# A helical minibinder at the surface of MsrB

The starting design is a 72-residue minibinder that lays its third and fourth helices and a short C-terminal tail across bacterial peptide methionine sulfoxide reductase MsrB. All structures and binding effects here are model predictions, and experiments might show something different.

Target sequence: MRKTLTPLQYKVTQQNDTEPPYKNEYWDNKREGIYVDIVSGEPLFSSKDKYDSGTGWPSFTKPLEPGNIVEREDRSLFSTRTEIRSRHADSHLGHVFPDGPKPTGLRYCMNSAALRFIPKEDLEKAGYGKYSKMFN

Starting binder: QRRRLRAIEEFFRKFRELFRQGVPPGDLLRYLLEFFGDDRELRREAIEAVAEYLRENNPEKYREFVYAIGAA

Structure prediction before any mutation:
């Protein structure tokens, strides 16, 4: 059975919308685990790479699985940003910025509505056991 | 507590004036950050409140405001 998307999840992943800052599930999530695509379940980010950017959205310094990340130019009248999409689901996730902390210098600013958090204690049961040793 | 409420009220009085004058959302964000500076909790509350107000009252300015923050 396929999981249905909430209206917000649909607007973000399918219609490139941006969820409100500070009123989203993971901006302040400090639990250990991984973040997977809400549509496909493909692994995208790890809590080990998460940091508080002060922006009101969950932010990461690098992806857990670079092969699952697609970059796309996102032009506006005032600037050009680099959009981040998932490879397999083609979900809009957010944007990457060059203003992140060392060593990568990158800020992957993601919408919580595009992600599902798998706590470290659930990794094996959820089929993500290959990542369990990251949190020992 | 009463000082924090006065600060929030003073901010929103000015914010509404600037908003009515057509000040761009990036400048509204800059004003917000300068006003609350080193008080991260008040800054967060103000950002959340401004975003909610804009989302309800002017979706175009909401998009510009979240863009200015460096949004996802």
């Amino acid at each position: 059975m396929r999981k249905t998307l909430t209206p917000l999840q649909y607007k973000v992943t399918q219609q490139n919308d941006t969820e409100p800052p500070y009123k989203n599930e993971y901006w302040d999530n400090k639990r250990e685990g991984i973040y997977v695509d809400i549509v496909s379940g493909e692994p995208l980010f790890s809590s080990k790479d998460k940091y508080d950017s002060g922006t009101g959205w969950p932010s990461f310094t690098k992806p857990l699985e670079p092969g699952n990340i697609v970059e796309r130019e996102d032009r506006s009248l005032f600037s050009t940003r680099t959009e981040i999409r998932s490879r397999h689901a083609d979900s809009h996730l957010g944007h990457v910025f060059p203003d992140g902390p060392k060593p990568t210098g990158l800020r992957y600013c993601m919408n919580s509505a595009a992600l599902r958090f798998i706590p470290k204690e659930d990794l094996e049961k959820a089929g993500y056991g290959k990542y369990s040793k990251m949190f020992n | 507590q009463r000082r924090r409420l006065r600060a929030i009220e003073e901010f929103f009085r000015k914010f509404r004036e600037l908003f009515r004058q057509g000040v761009p959302p990036g400048d509204l964000l800059r004003y917000l950050l300068e006003f609350f500076g080193d008080d991260r909790e008040l800054r967060r509350e103000a950002i959340e409140a401004v975003a909610e107000y804009l989302r309800e009252n002017n979706p175009e300015k909401y998009r510009e405001f979240v863009y200015a923050i460096g949004a996802a």

Helix 3 rests on a target loop running from Pro20 to Trp27. On helix 4, the binder's Val66 and Ile69 lie against the target's Trp57, while its Tyr67 reaches the target's Ser76, Ser79 and Arg81. The tail, Gly70 to Ala72, hydrogen-bonds to MsrB through its backbone. Every change below is in the binder, and each mutant is compared with its parent, the best design up to that point.

## Helices 3 and 4 along the proline loop

The first mutant combines Gln21→Glu, Arg55→Glu, Arg63→Lys and Val66→Leu, and predicted binding is improved. Leu66 keeps valine's contact with the target's Trp57 and trades MsrB's Thr18 for Pro21. Position 55 lets go of the target's Pro20, the binder's Tyr62 loses a hydrogen bond, and binder positions 21 and 63 have no lasting contact. The longer leucine may bridge the two target rings better, though its effect is not isolated. This becomes the parent.

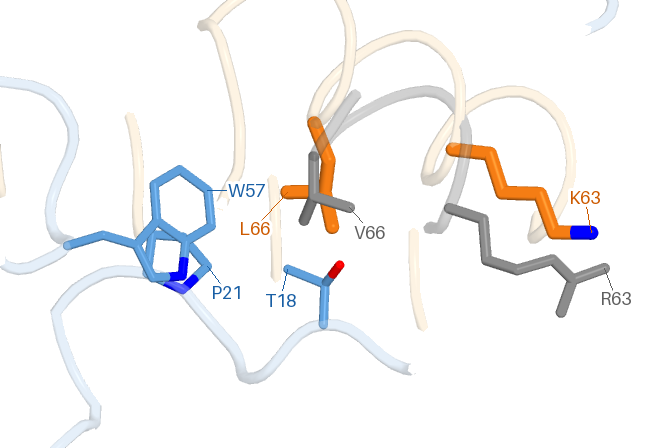
Val66→Leu and Arg63→Lys, with old side chains in gray, new ones in orange, and target Thr18, Pro21 and Trp57 in blue. The close-ups each come from a single predicted structure, whose polar contacts are dashed; some don't hold up in repeat predictions, and the text doesn't count them.

Glu9→Arg, Arg44→Ala and Ala71→Arg together give a large predicted loss. The mutant cannot be placed reliably, so only the parent's contacts offer clues. There, Arg44 lies against the target's Tyr22 and Trp27, Ala71 meets the target's Trp57, and Glu9 has no regular partner. Shortening residue 44 plausibly gives up useful packing.

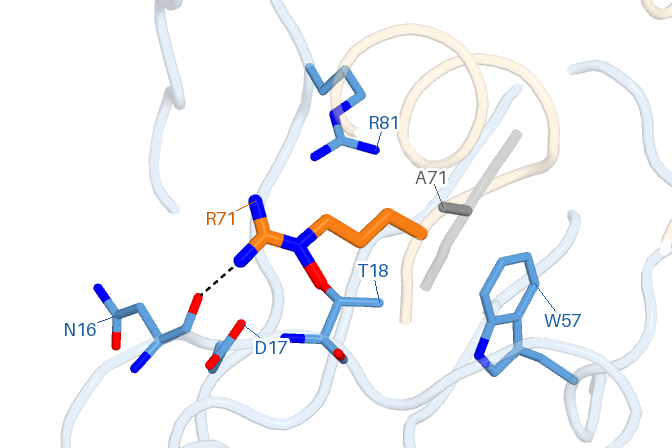
Ala71→Arg, shown with target Thr18, Trp57 and Arg81.

Pairing Arg44→Lys with Glu52→Asp is expected to enhance affinity. Lys44 still covers the target's Tyr22 and Trp27, and the binder's Asp52 preserves the salt bridge to MsrB's Lys23. Both side chains keep their charge and become a little shorter, but the unchanged contacts do not explain the gain. Both are carried forward.

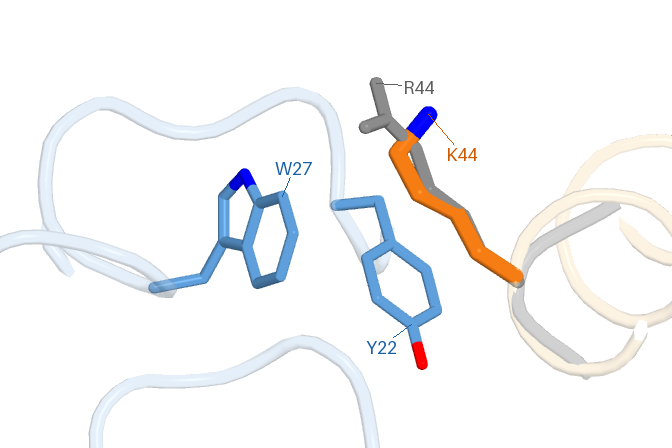
Arg44→Lys beside target Tyr22 and Trp27.

With Lys44→Ile and Ala71→Trp, predicted binding is much weaker, and no dependable bound structure emerges. Branched isoleucine may not lie along the target's Tyr22 and Trp27 as lysine and arginine do. A rigid indole may also be hard to fit where alanine meets the target's Trp57.

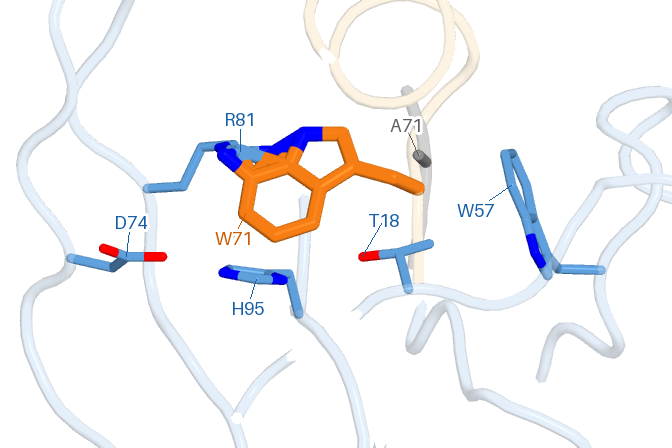
Ala71→Trp among target Thr18, Trp57, Arg81 and His95.

## Around the target's Trp57

Leu33→Ile with Ile69→Phe is predicted to be very harmful. Position 33 loses its contact with the target's Gly54. Phe69 stays on the target's Trp57, and its backbone takes over from Gly70 in bonding to MsrB's Arg107, while the binder's Ala72 parts from the target's Trp57 and Cys109. This suggests that the larger ring displaces the tail.

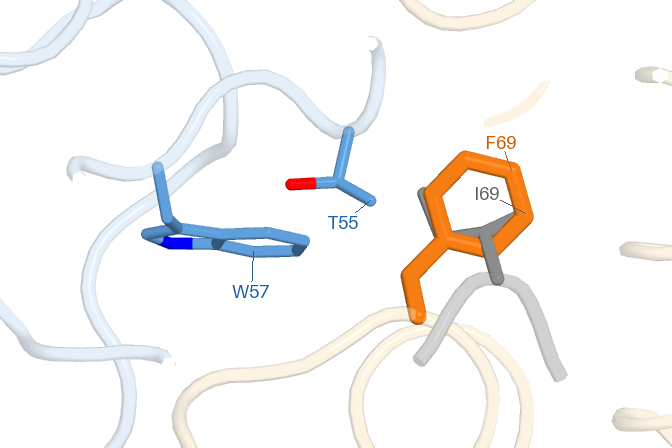
Ile69→Phe next to target Thr55 and Trp57.

The next mutant carries Arg43→His, Leu66→Tyr and Ile69→Gln, and predicted binding is sharply reduced, with its placement left uncertain. In the parent, Arg43 only grazes MsrB, whereas Leu66 and Ile69 both press against the target's Trp57. Making that aliphatic pair more polar, and one of them bulkier, is the likelier cause.

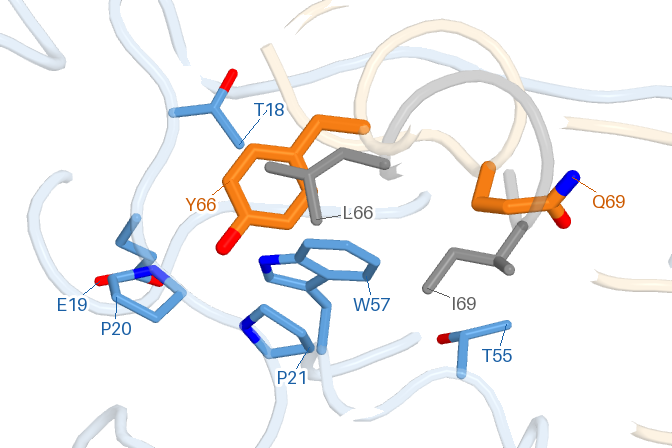
Leu66→Tyr and Ile69→Gln with target Thr18, Pro21, Thr55 and Trp57.

## The tail and the patch around the target's Arg81

Lys44→Gln, Asp52→Leu, Glu64→Asp and Ala72→Thr are together expected to reduce affinity greatly. There is no trustworthy complex to inspect, but leucine cannot keep the salt bridge to the target's Lys23. The parent's Ala72 also nestles among MsrB's Trp57, Cys109, Met110 and Asn111, where threonine may lack room. The four effects cannot be separated.

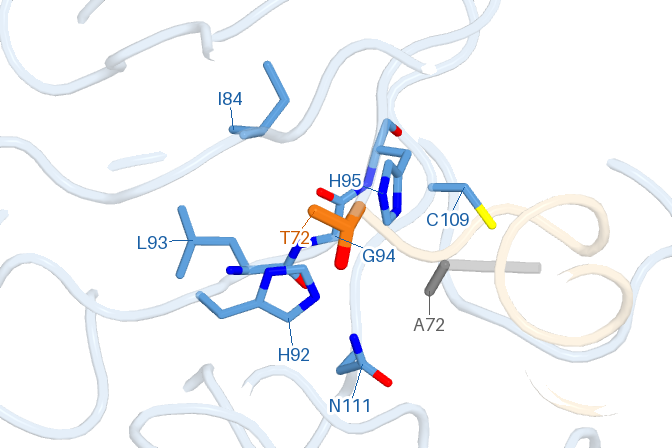
Ala72→Thr, with the mutant laid onto the parent's pose, near target His95, Cys109 and Asn111.

Phe19→Pro plus Tyr67→Glu brings a predicted loss. Glu67 looks comfortable, forming a salt bridge with the target's Arg81 and hydrogen bonds with its Ser76 and Ser79. Position 19, however, leaves the target's Phe78, and proline may distort helix 1. Either that or the removal of the tyrosine ring could outweigh the new charge pair.

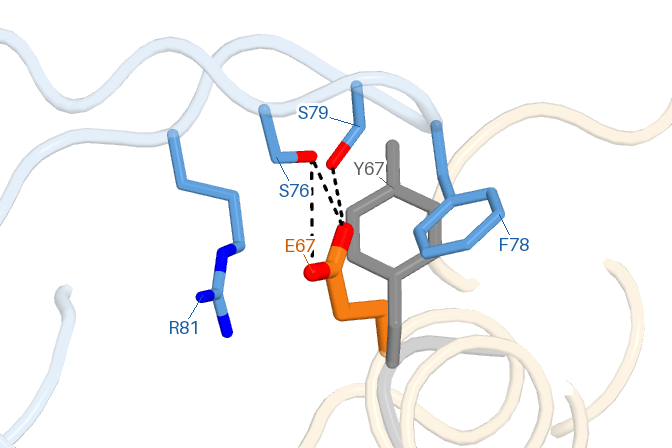
Tyr67→Glu with target Ser76, Phe78, Ser79 and Arg81.

For Glu48→Pro, Glu64→Ala, Leu66→Val and Ala71→Arg, predicted binding is far weaker. The binder shifts, and both position 66 and Ala51 lose the target's Pro21. Arg71 gives up alanine's contact with the target's Trp57 and only skims the nearby surface. A proline within helix 3 could contribute to the shift.

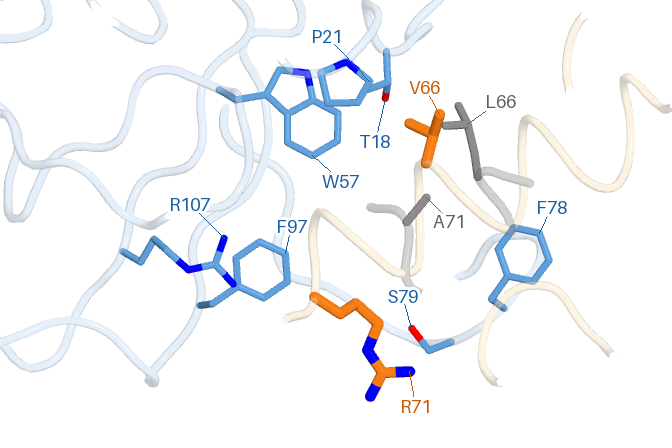
Ala71→Arg and Leu66→Val, with the parent laid onto the new pose, near target Thr18, Pro21, Trp57 and Phe97.

Combining Lys44→Arg with Gly70→Ser produces a large predicted loss and no convincing bound arrangement. Earlier parents accommodate Arg44, so suspicion falls on Ser70. Glycine's backbone bonds to the target's Arg107, and serine might disturb that geometry, but the contacts do not establish why.

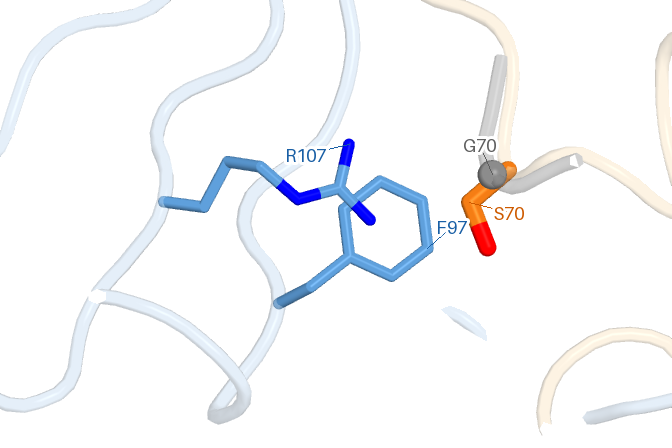
Gly70→Ser beside target Phe97 and Arg107.

## Helix 3 at the target's Tyr22 and Lys23

Phe12→Met, Arg40→Lys and Glu48→Ile are jointly predicted to be helpful. Where Glu48 touches only the target's Tyr22, Ile48 also lies against its Lys23, and a hydrophobic side chain plausibly suits that ring and the lysine's carbon stem. Position 40 gives up a salt bridge to the target's Asp52, and position 12 stays out of regular contact. Elsewhere, the backbone of the binder's Ala71 gains a hydrogen bond to MsrB's Arg81, while the binder's Phe19 and Leu29 lose their packing. No single change can claim the credit, and all three pass into the new parent.

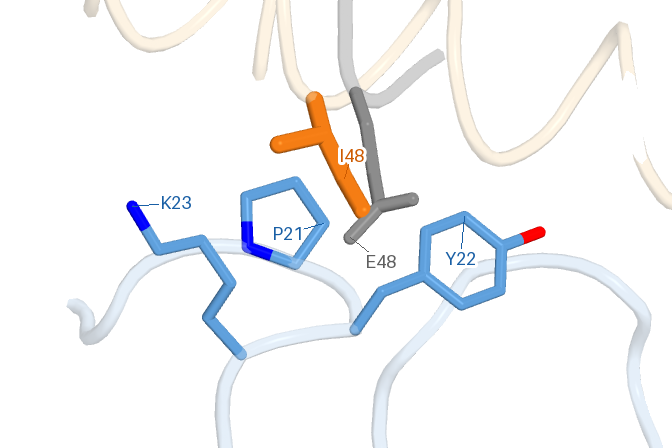
Glu48→Ile against target Pro21, Tyr22 and Lys23.

## From helix 4 into the tail

Ile48→Leu, Glu64→Gln, Tyr67→Glu and Ala72→Gly leave predicted binding greatly reduced. Positions 48 and 64 keep their partners, and Glu67 again pairs with the target's Arg81. Gly72, though, loses all of alanine's packing and its backbone hydrogen bonds to the target's Thr18 and His95. The methyl group appears to seat the end of the chain.

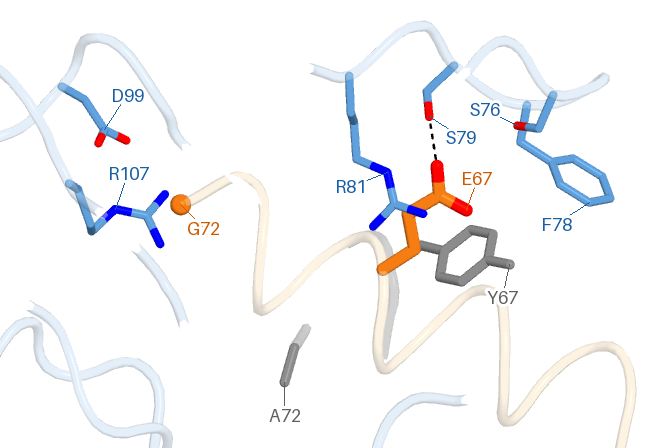
Ala72→Gly and Tyr67→Glu, with the parent laid onto the new pose, near target Ser79, Arg81, Asp99 and Arg107.

After Tyr67→Arg, Gly70→Glu and Ala71→Arg, predicted binding is essentially unchanged, and the parent stays. Arg67 puts a like charge near the target's Arg81, and Arg71 leaves the target's Trp57. Glu70 keeps its backbone bond while adding a salt bridge to MsrB's Arg81 and packing against its Phe97, which may offset those costs. Arginine at 71 is thus tolerable in at least one setting.

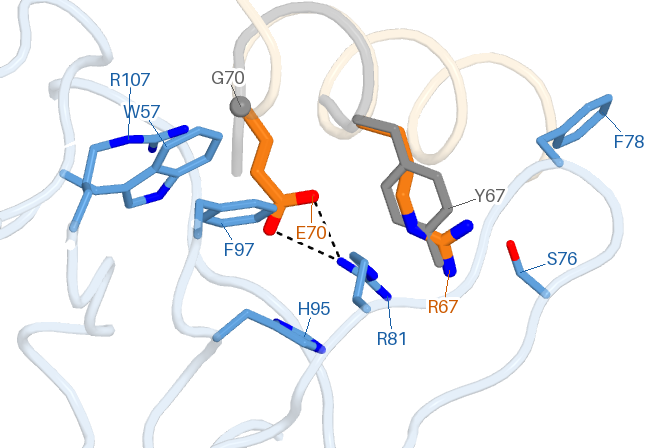
Gly70→Glu and Tyr67→Arg with target Phe78, Arg81, Phe97 and Arg107.

A mutant with Asp52→Arg, Glu64→Asp, Leu66→Phe and Ile69→Val is expected to reduce affinity severely, and it has no well-defined position on MsrB. Arg52 would turn the attraction to the target's Lys23 into repulsion. Enlarging residue 66 while trimming residue 69 may also spoil the fit around the target's Trp57.

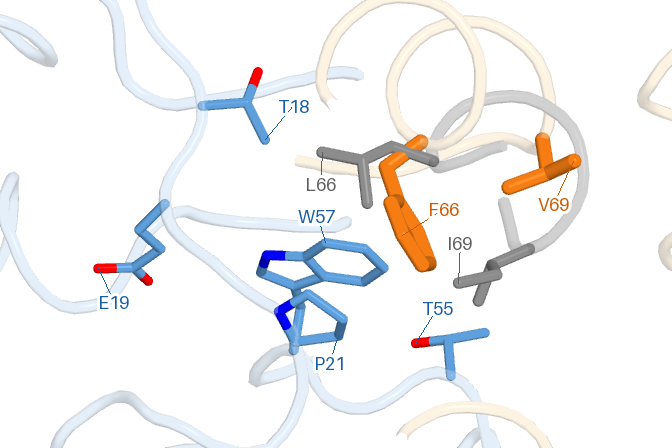
Leu66→Phe and Ile69→Val with target Thr18, Pro21, Thr55 and Trp57.

Ile47→Thr, Tyr67→Arg, Gly70→His and Ala71→Arg amount to a large predicted loss. Thr47 no longer reaches the target's Pro21, Arg67 again faces a positive charge, and Arg71 makes only glancing contact. His70 hydrogen-bonds to the target's Arg81 and meets its Trp57 and Phe97, but offers no negative charge. Since the same arginines are tolerated alongside Glu70 and Ile47, the loss probably reflects uncompensated charge, poorer helix 3 packing, or both.

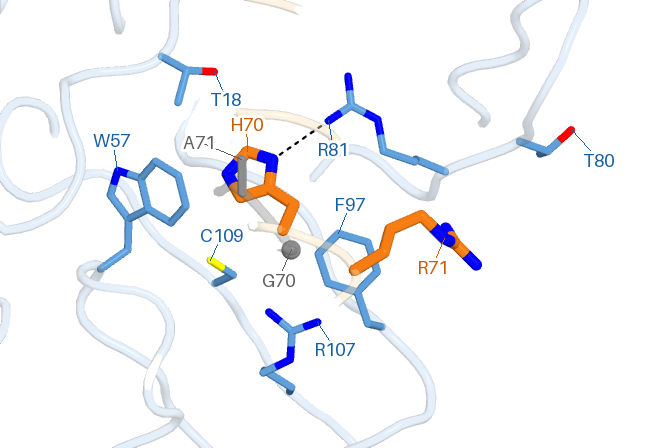
Gly70→His and Ala71→Arg among target Trp57, Arg81, Phe97 and Arg107.

Glu56→Lys with Gly70→Glu is predicted to be harmless, though no better than the parent, which is kept. Position 56 has no lasting contact in either form. Glu70 adds a salt bridge to the target's Arg81 and contacts with its Trp57, His95 and Phe97, but the binder's Ala71 loses both its packing and its backbone hydrogen bond. The exchange seems to come out even.

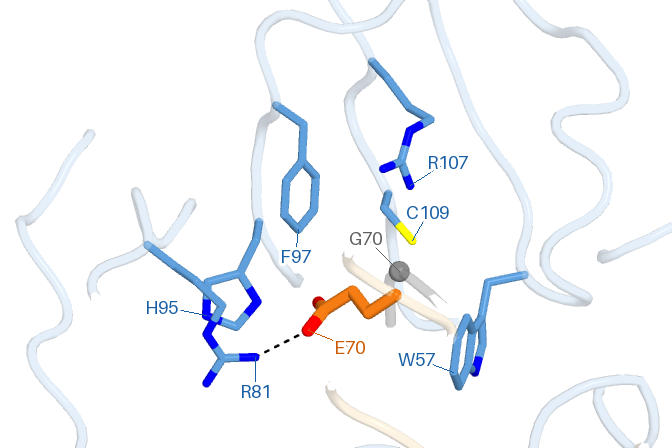
Gly70→Glu with target Trp57, Arg81, His95, Phe97 and Arg107.

## The whole interface

The best design is the mutant that introduces Phe12→Met, Arg40→Lys and Glu48→Ile. It inherits Gln21→Glu, Arg44→Lys, Glu52→Asp, Arg55→Glu, Arg63→Lys and Val66→Leu. Its predicted binding is much stronger than the starting design's, and its interface is modelled with confidence.

Final binder: QRRRLRAIEEFMRKFRELFREGVPPGDLLRYLLEFFGDDKELRKEAIIAVADYLEENNPEKYKEFLYAIGAA

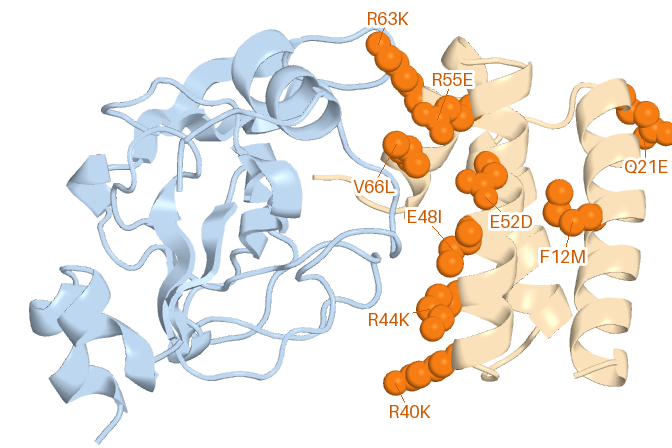
The final complex, with the target in pale blue, the binder in pale orange, and side chains that differ from the start as orange spheres.

On helix 3, the predictions favor lysine at 44 over the target's Tyr22 and Trp27, and hydrophobic Ile47, Ile48 and Ala51 along the target's Pro21 to Lys23. An acidic residue at 52 pairs with that target lysine. On helix 4, they favor aliphatic Leu66 and Ile69 around the target's Trp57, with Tyr67 against MsrB's Phe78 and Arg81. The tail is favored small, with its backbone free to hydrogen-bond and alanine at 72, although glutamate is tolerated at 70.

The predictions argue against prolines within the helices, aromatic or polar replacements at 66 and 69, loss of the acid at 52, serine at 70, glycine or threonine at 72, and unbalanced positive charge near the target's Arg81. Because every mutant carries several changes, each of these preferences remains an inference.